Q: The target is S-adenosylmethionine decarboxylase from a Paracoccaceae bacterium: MHSHILLKATLDASNPLLTNTVFGSSFLIEWIRMNGMNIIGKPVMHKFETQKDCVNKPGGISGIALLCESHVSIHTYPEIQTIYADMFSCKILDKEKNLSFIKRYEPKSMDFDLIFRN

The starting nanobody, numbered sequentially along its chain, is: QVQLQESGGGLVQAGGSLRLTCALSERYFRFMSMGWFRQPPGKEREFVASLRGVLGEIHYTDSVKGRFTISRDNAENTLYLQMNSLKTEDTAVYYCAAQPAAVEFREDTADYWGQGTQVTVSS

Predicted structure:
Amino acid sequence: MHSHILLKATLDASNPLLTNTVFGSSFLIEWIRMNGMNIIGKPVMHKFETQKDCVNKPGGISGIALLCESHVSIHTYPEIQTIYADMFSCKILDKEKNLSFIKRYEPKSMDFDLIFRN
Amino acid sequence: QVQLQESGGGLVQAGGSLRLTCALSERYFRFMSMGWFRQPPGKEREFVASLRGVLGEIHYTDSVKGRFTISRDNAENTLYLQMNSLKTEDTAVYYCAAQPAAVEFREDTADYWGQGTQVTVSS
Repeated sequence: MHSHILLKATLDASNPLLTNTVFGSSFLIEWIRMNGMNIIGKPVMHKFETQKDCVNKPGGISGIALLCESHVSIHTYPEIQTIYADMFSCKILDKEKNLSFIKRYEPKSMDFDLIFRN
Repeated sequence: QVQLQESGGGLVQAGGSLRLTCALSERYFRFMSMGWFRQPPGKEREFVASLRGVLGEIHYTDSVKGRFTISRDNAENTLYLQMNSLKTEDTAVYYCAAQPAAVEFREDTADYWGQGTQVTVSS
């Protein structure tokens, strides 16, 4: 049985998670650690510039981290102040613990789903 | 530009207390990993205490556990180090340091440093 968290959230426009790969990397690492899991290597992060591909998220970031048989990811869209993130885990994740972690980033709104996959 | 300013140092007798303060000029202060280092006379700078990650995990070097308390006030953008039961070996210049939130917080990973505040513990 695997757990899958699906997150969409809006943040204050100046929240550094929207645009800063160091904060994005820290978000993924901390999210993994709070669930008692260990990252393999380090997150792969990318910052999108307005003059480059993926013009739909200028200034945004994307990141992914691998775990043993698992992953966690984030994609941000500063122009609409939105993040999309997911965690696919071989563990049974705790909804309230994960909600409490996300709330520390002070989302203005949040769609959070925890799905168990067989 | 991120700026850190320490204050609260001074001269104190052994067994006394001091509270160090570090003000951070960063809008998203609460997302910073922060901590304290000290440089005793004639020695290398060494780790004292930190608040790491967005969860604020607290770490202390062994020699200060039970005597020092690190804390922060997000409303005032301020980090504190409460130092109790001071010993002469606690004499040092104390530095505040910061970086964006991360689980690693070492001298070589900290991005921002204050100018230091002198703490002198007399016997």

A: All structures and binding effects here are computed predictions, not experimental findings.

Q: If I introduce I58T in the binder's CDR2, does predicted binding go down?

A: No, it holds steady. Neither isoleucine nor the smaller, polar threonine keeps a lasting contact with the target. Elsewhere, the binder's V54 and A102 gain contact with target E30, and its L55 with target M34, while its A101 loses a backbone hydrogen bond to target S26. The starting design remains the running best.

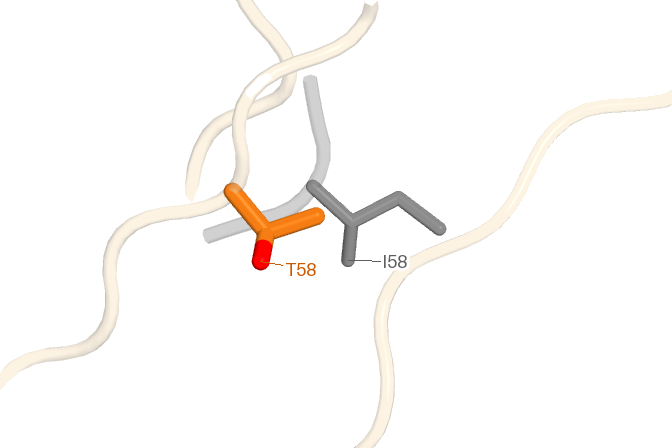
Close-up of I58T, with the old side chain gray and the new one orange; target residues, blue in these close-ups, are too distant to be drawn here. Throughout, dashed lines are the polar contacts of just the one model drawn; the discussion ignores those that don't recur across predictions.

Q: Predict the effect of V103A, in CDR3, on complex formation.

A: It is predicted to be essentially unaffected. Valine rests against the target's I29 and R33, whereas alanine only grazes R33. That nonpolar contact seems to contribute little. The substitution is not kept.

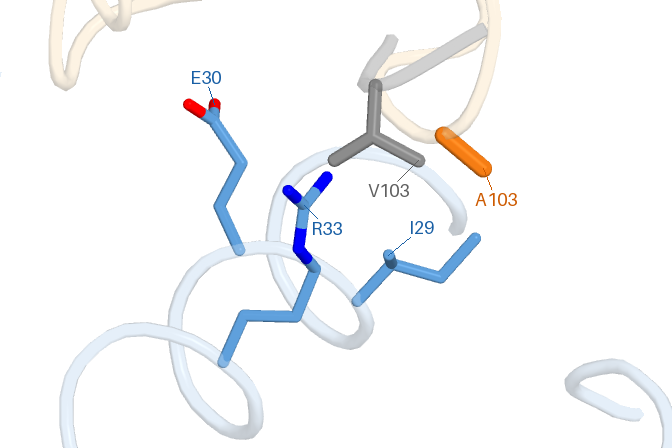
Close-up of V103A with target I29, E30 and R33.

Q: Pick the word for the R30Y/L55Y candidate's predicted binding: stronger or weaker?

A: Weaker. In CDR1, R30 forms a salt bridge with target E106 and a hydrogen bond to the backbone of target R104. In CDR2, L55 lies against target F101. The candidate has no reliable pose, so its new contacts are unknown. Losing the charge pair or crowding position 55 could each be responsible. Both substitutions are dropped.

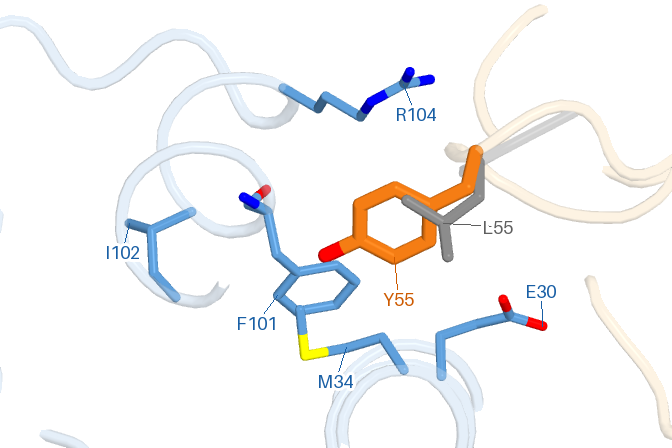
Close-up of L55Y, laid onto the earlier design's pose, with target E30, M34, F101, I102 and R104.

Q: Does R27K, in CDR1, weaken or strengthen the modelled association?

A: Neither. Arginine makes a salt bridge with target D12 and a hydrogen bond to target S14. Lysine keeps the charge but only brushes S14, and the binder's A101 again loses its bond to target S26. These polar links appear dispensable, perhaps because water competes for them. R27 stays.

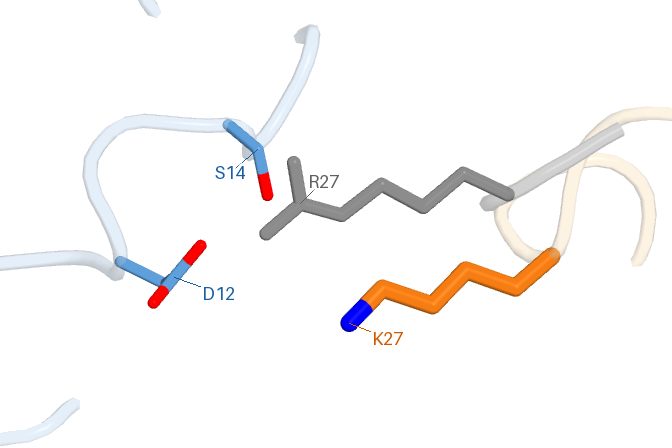
Close-up of R27K with target D12 and S14.

Q: If I introduce L55I in CDR2, is binding expected to fall?

A: No, it stays about level. Isoleucine preserves leucine's contact with target F101 and also meets target R104. Two hydrophobic side chains of equal size seem to serve similarly here, and the running best is unchanged.

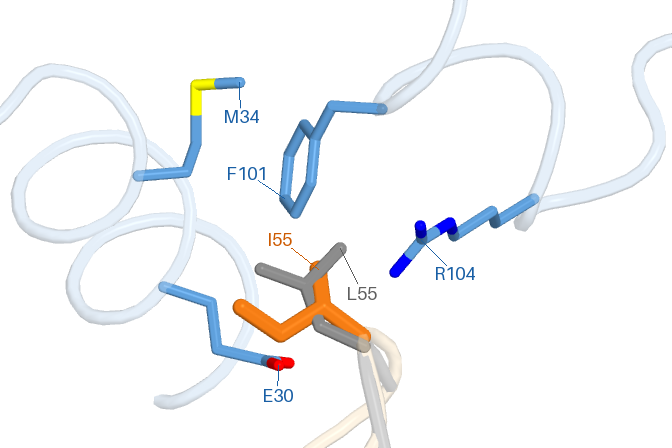
Close-up of L55I with target E30, M34, F101 and R104.

Q: What does A102P, in CDR3, do to complex formation?

A: Little change is predicted. Alanine only skims target S26, while proline's ring settles against both S26 and E30. The binder's L55 also reaches target M34, but its A101 loses the backbone bond to S26. The gains and the loss may offset each other, and proline is not adopted.

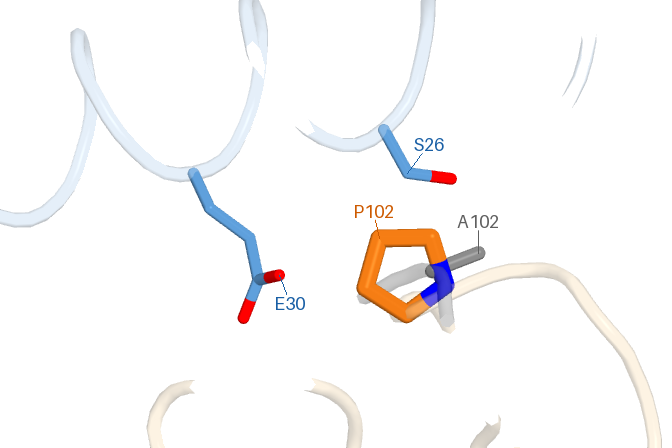
Close-up of A102P with target S26 and E30.

Q: Stronger or weaker for G53Y, in CDR2?

A: Weaker, by prediction. Glycine sits just within reach of target E30, and with tyrosine no dependable pose emerges. A large ring may not fit there, or the loop may need a backbone shape that glycine adopts more easily. G53 stays.

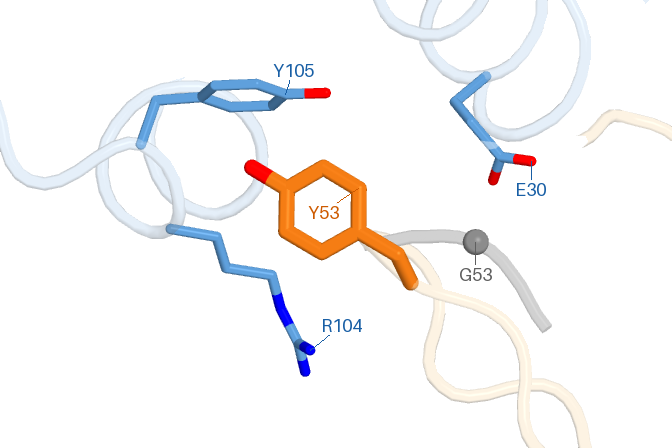
Close-up of G53Y, laid onto the earlier design's pose, with target E30, R104 and Y105.

Q: Does A102S, in CDR3, loosen or tighten the association?

A: It is predicted to do neither. Serine, like alanine, makes only glancing contact with target S26, and its hydroxyl finds no steady partner on the target. The starting design is still the running best.

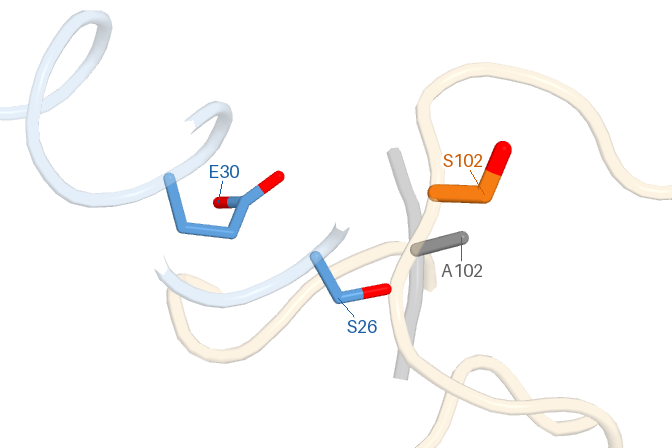
Close-up of A102S with target S26 and E30.

Q: If I introduce A101S in CDR3, does binding go down?

A: No, predicted binding rises greatly. Alanine's backbone hydrogen-bonds to target S26, whereas serine only lightly touches target V22 and S26, so the local contacts do not explain the gain. Elsewhere, the binder's F31, L55 and A102 gain contact with the target's N15, M34 and E30, respectively. The loops may seat differently, though similar shifts accompanied I58T without benefit. This candidate becomes the running best.

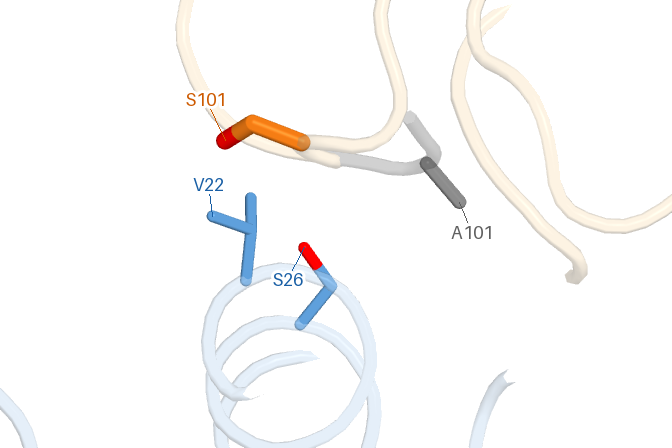
Close-up of A101S with target V22 and S26.

Q: Predict how F31L, in CDR1, affects complex formation.

A: It should be about as favorable as before. Phenylalanine lies against the target's N15, P16, F23 and Y105, and leucine retains all but N15. This largely hydrophobic patch apparently accepts an aliphatic side chain as readily as an aromatic one. The running best keeps F31.

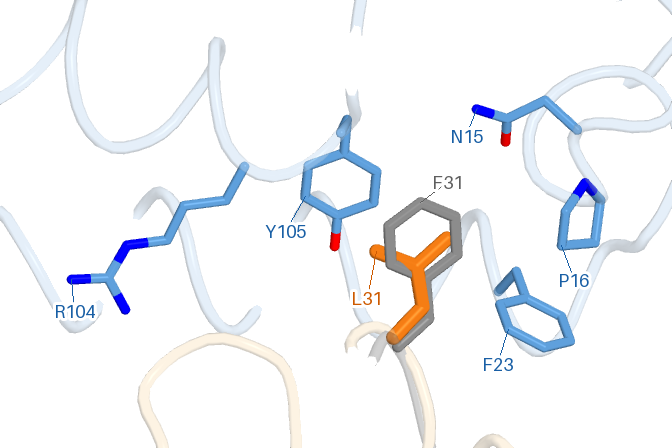
Close-up of F31L with target N15, P16, F23, R104 and Y105.

Q: Which word fits Y28L, in CDR1: stronger or weaker?

A: Weaker, in the model. Tyrosine hydrogen-bonds to target D12 and lies along the target's S14, N15 and P16. Leucine holds only P16. The binder's A102 gains contact with target S26 and a backbone hydrogen bond to target R33, but these do not compensate. The target loop probably suits a broad ring with a polar tip, and Y28 stays.

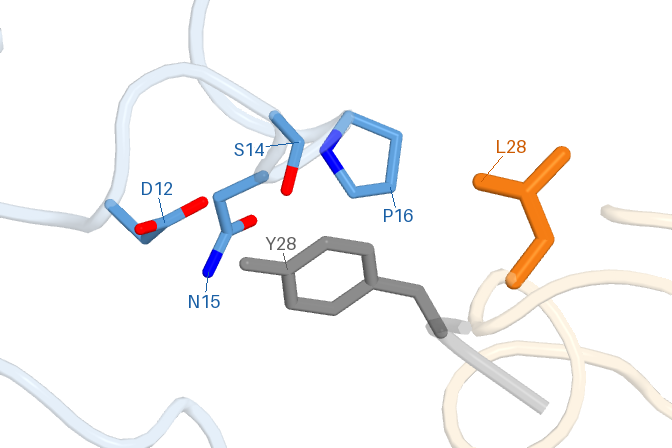
Close-up of Y28L with target D12, S14, N15 and P16.

Q: Does Y28W/F31V/L55S/S101A, spanning all three CDRs, weaken or strengthen the association?

A: It is predicted to weaken it sharply, and no trustworthy pose remains. Tryptophan lacks the hydroxyl of Y28, which bonds to target D12. Valine has less reach than F31 toward target P16, F23 and Y105. Serine removes the hydrophobic bulk that L55 sets against target E30, M34 and F101, and S101A reverses the earlier beneficial substitution. The blame cannot be apportioned, and none is kept.

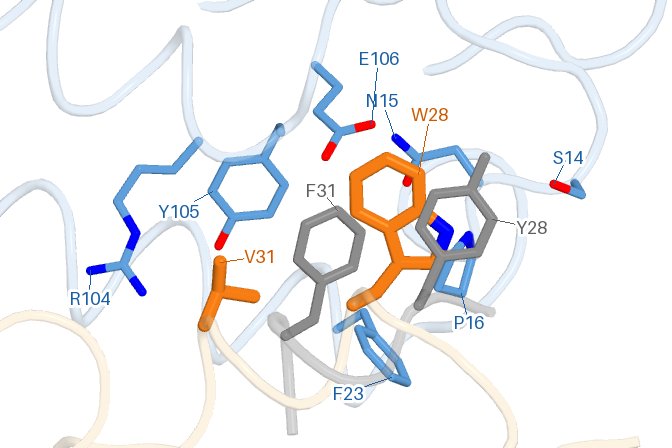
Close-up of Y28W and F31V with target S14, N15, P16, F23, R104, Y105 and E106.

Q: If I introduce S101G in CDR3, does modelled binding drop?

A: No, it is about the same. Serine grazes target V22 and S26, and glycine grazes those and F23. The binder's M32 loses contact with target F23, and its P100 with target V22. Since glycine does about as well, serine's advantage over alanine probably does not rest on its hydroxyl. The running best retains S101.

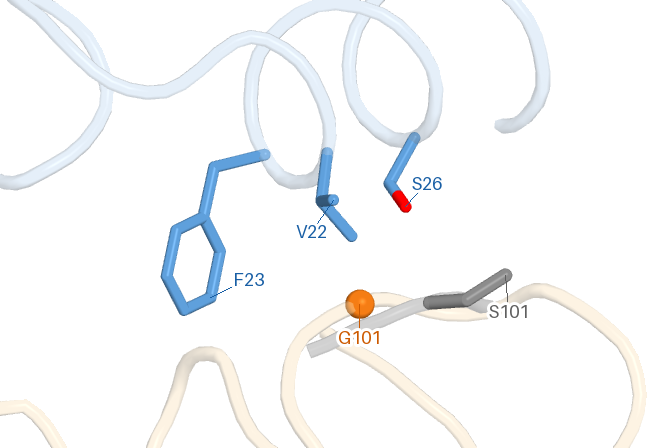
Close-up of S101G with target V22, F23 and S26.

Q: What is the outlook for complex formation with F31L/P100A, in CDR1 and CDR3?

A: It is predicted to be much more favorable. L31 covers target P16, F23 and Y105 but gives up N15, and A100 meets target V22 and F23 just as proline does. The binder's R27 adds contact with target D12, and its V54 with target F101. F31L alone made little difference on this same background, which points to P100A, either by itself or together with leucine. Removing proline's backbone constraint may let CDR3 settle better. Both substitutions enter the running best.

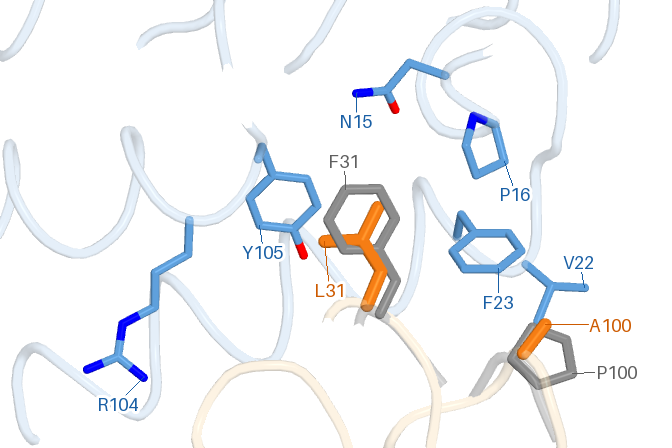
Close-up of F31L and P100A with target N15, P16, V22, F23, R104 and Y105.

Q: Stronger or weaker for A100K/A102V/E104D/A110V, all in CDR3?

A: Stronger, according to the prediction. K100 keeps alanine's contacts with target V22 and F23, presumably through the hydrocarbon part of its side chain. V102 retains the backbone hydrogen bond to target S26 and the contacts with S26 and E30, and extends to target I29. Binder positions 104 and 110 have no lasting target contact before or after, while the binder's R27 gains a hydrogen bond to target S14. Valine's extra reach is a plausible contributor, but no candidate isolates it. All these substitutions are carried forward.

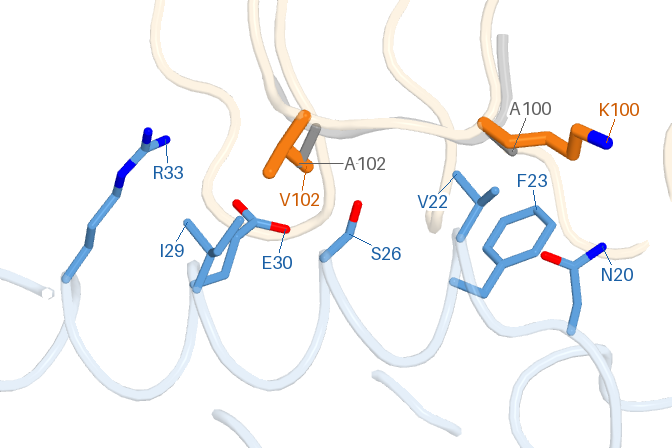
Close-up of A102V and A100K with target N20, V22, F23, S26, I29, E30 and R33.

Q: Which design is best overall?

A: That last candidate, which differs from the start by F31L/P100K/A101S/A102V/E104D/A110V. It has a confidently modelled interface and is predicted to bind far better than the starting nanobody.

Its sequence is: QVQLQESGGGLVQAGGSLRLTCALSERYFRLMSMGWFRQPPGKEREFVASLRGVLGEIHYTDSVKGRFTISRDNAENTLYLQMNSLKTEDTAVYYCAAQKSVVDFREDTVDYWGQGTQVTVSS

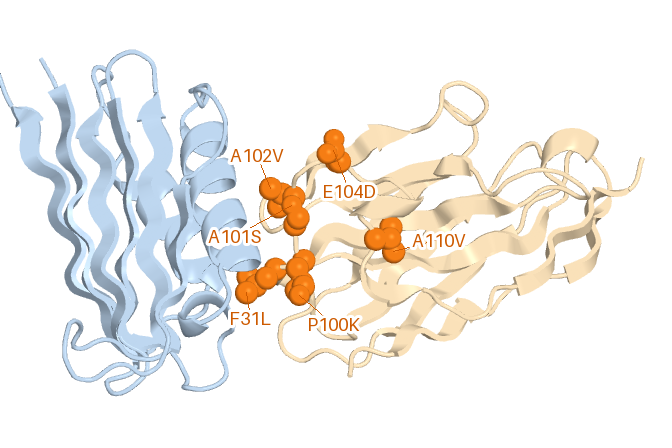
The whole final complex, with the target pale blue, the binder pale orange and the side chains that differ from the start as orange spheres.

Q: What does this target want from a binder?

A: The predictions favor nonpolar coverage of its helices, with polar contacts alongside. In CDR1, they favor tyrosine at 28 along the target's S14 to P16 stretch, and leucine or phenylalanine at 31 against target P16, F23 and Y105, with the binder's M32 also meeting F23. In CDR2, the binder's V54 covers target F101, R104 and Y105, while position 55, beside target F101, suits leucine or isoleucine. The backbones of V54 and L55 both hydrogen-bond to target E30.

In CDR3, the favored designs have alanine or lysine rather than proline at 100, over target V22 and F23, and serine or glycine at 101. The best has valine at 102 against target S26, I29 and E30, though smaller residues and proline are tolerated there in earlier candidates.

The binder's R27 and E57 form salt bridges with target D12 and R33, but the first appears optional and the second is untested. The binder's R30 ends up near the like-charged target R104, so its original pairing with target E106 is not a fixed requirement.

The predictions argue against tyrosine at 53, leucine at 28 and the R30Y/L55Y pair. They argue most strongly against Y28W/F31V/L55S/S101A, which disturbs all three loops at once.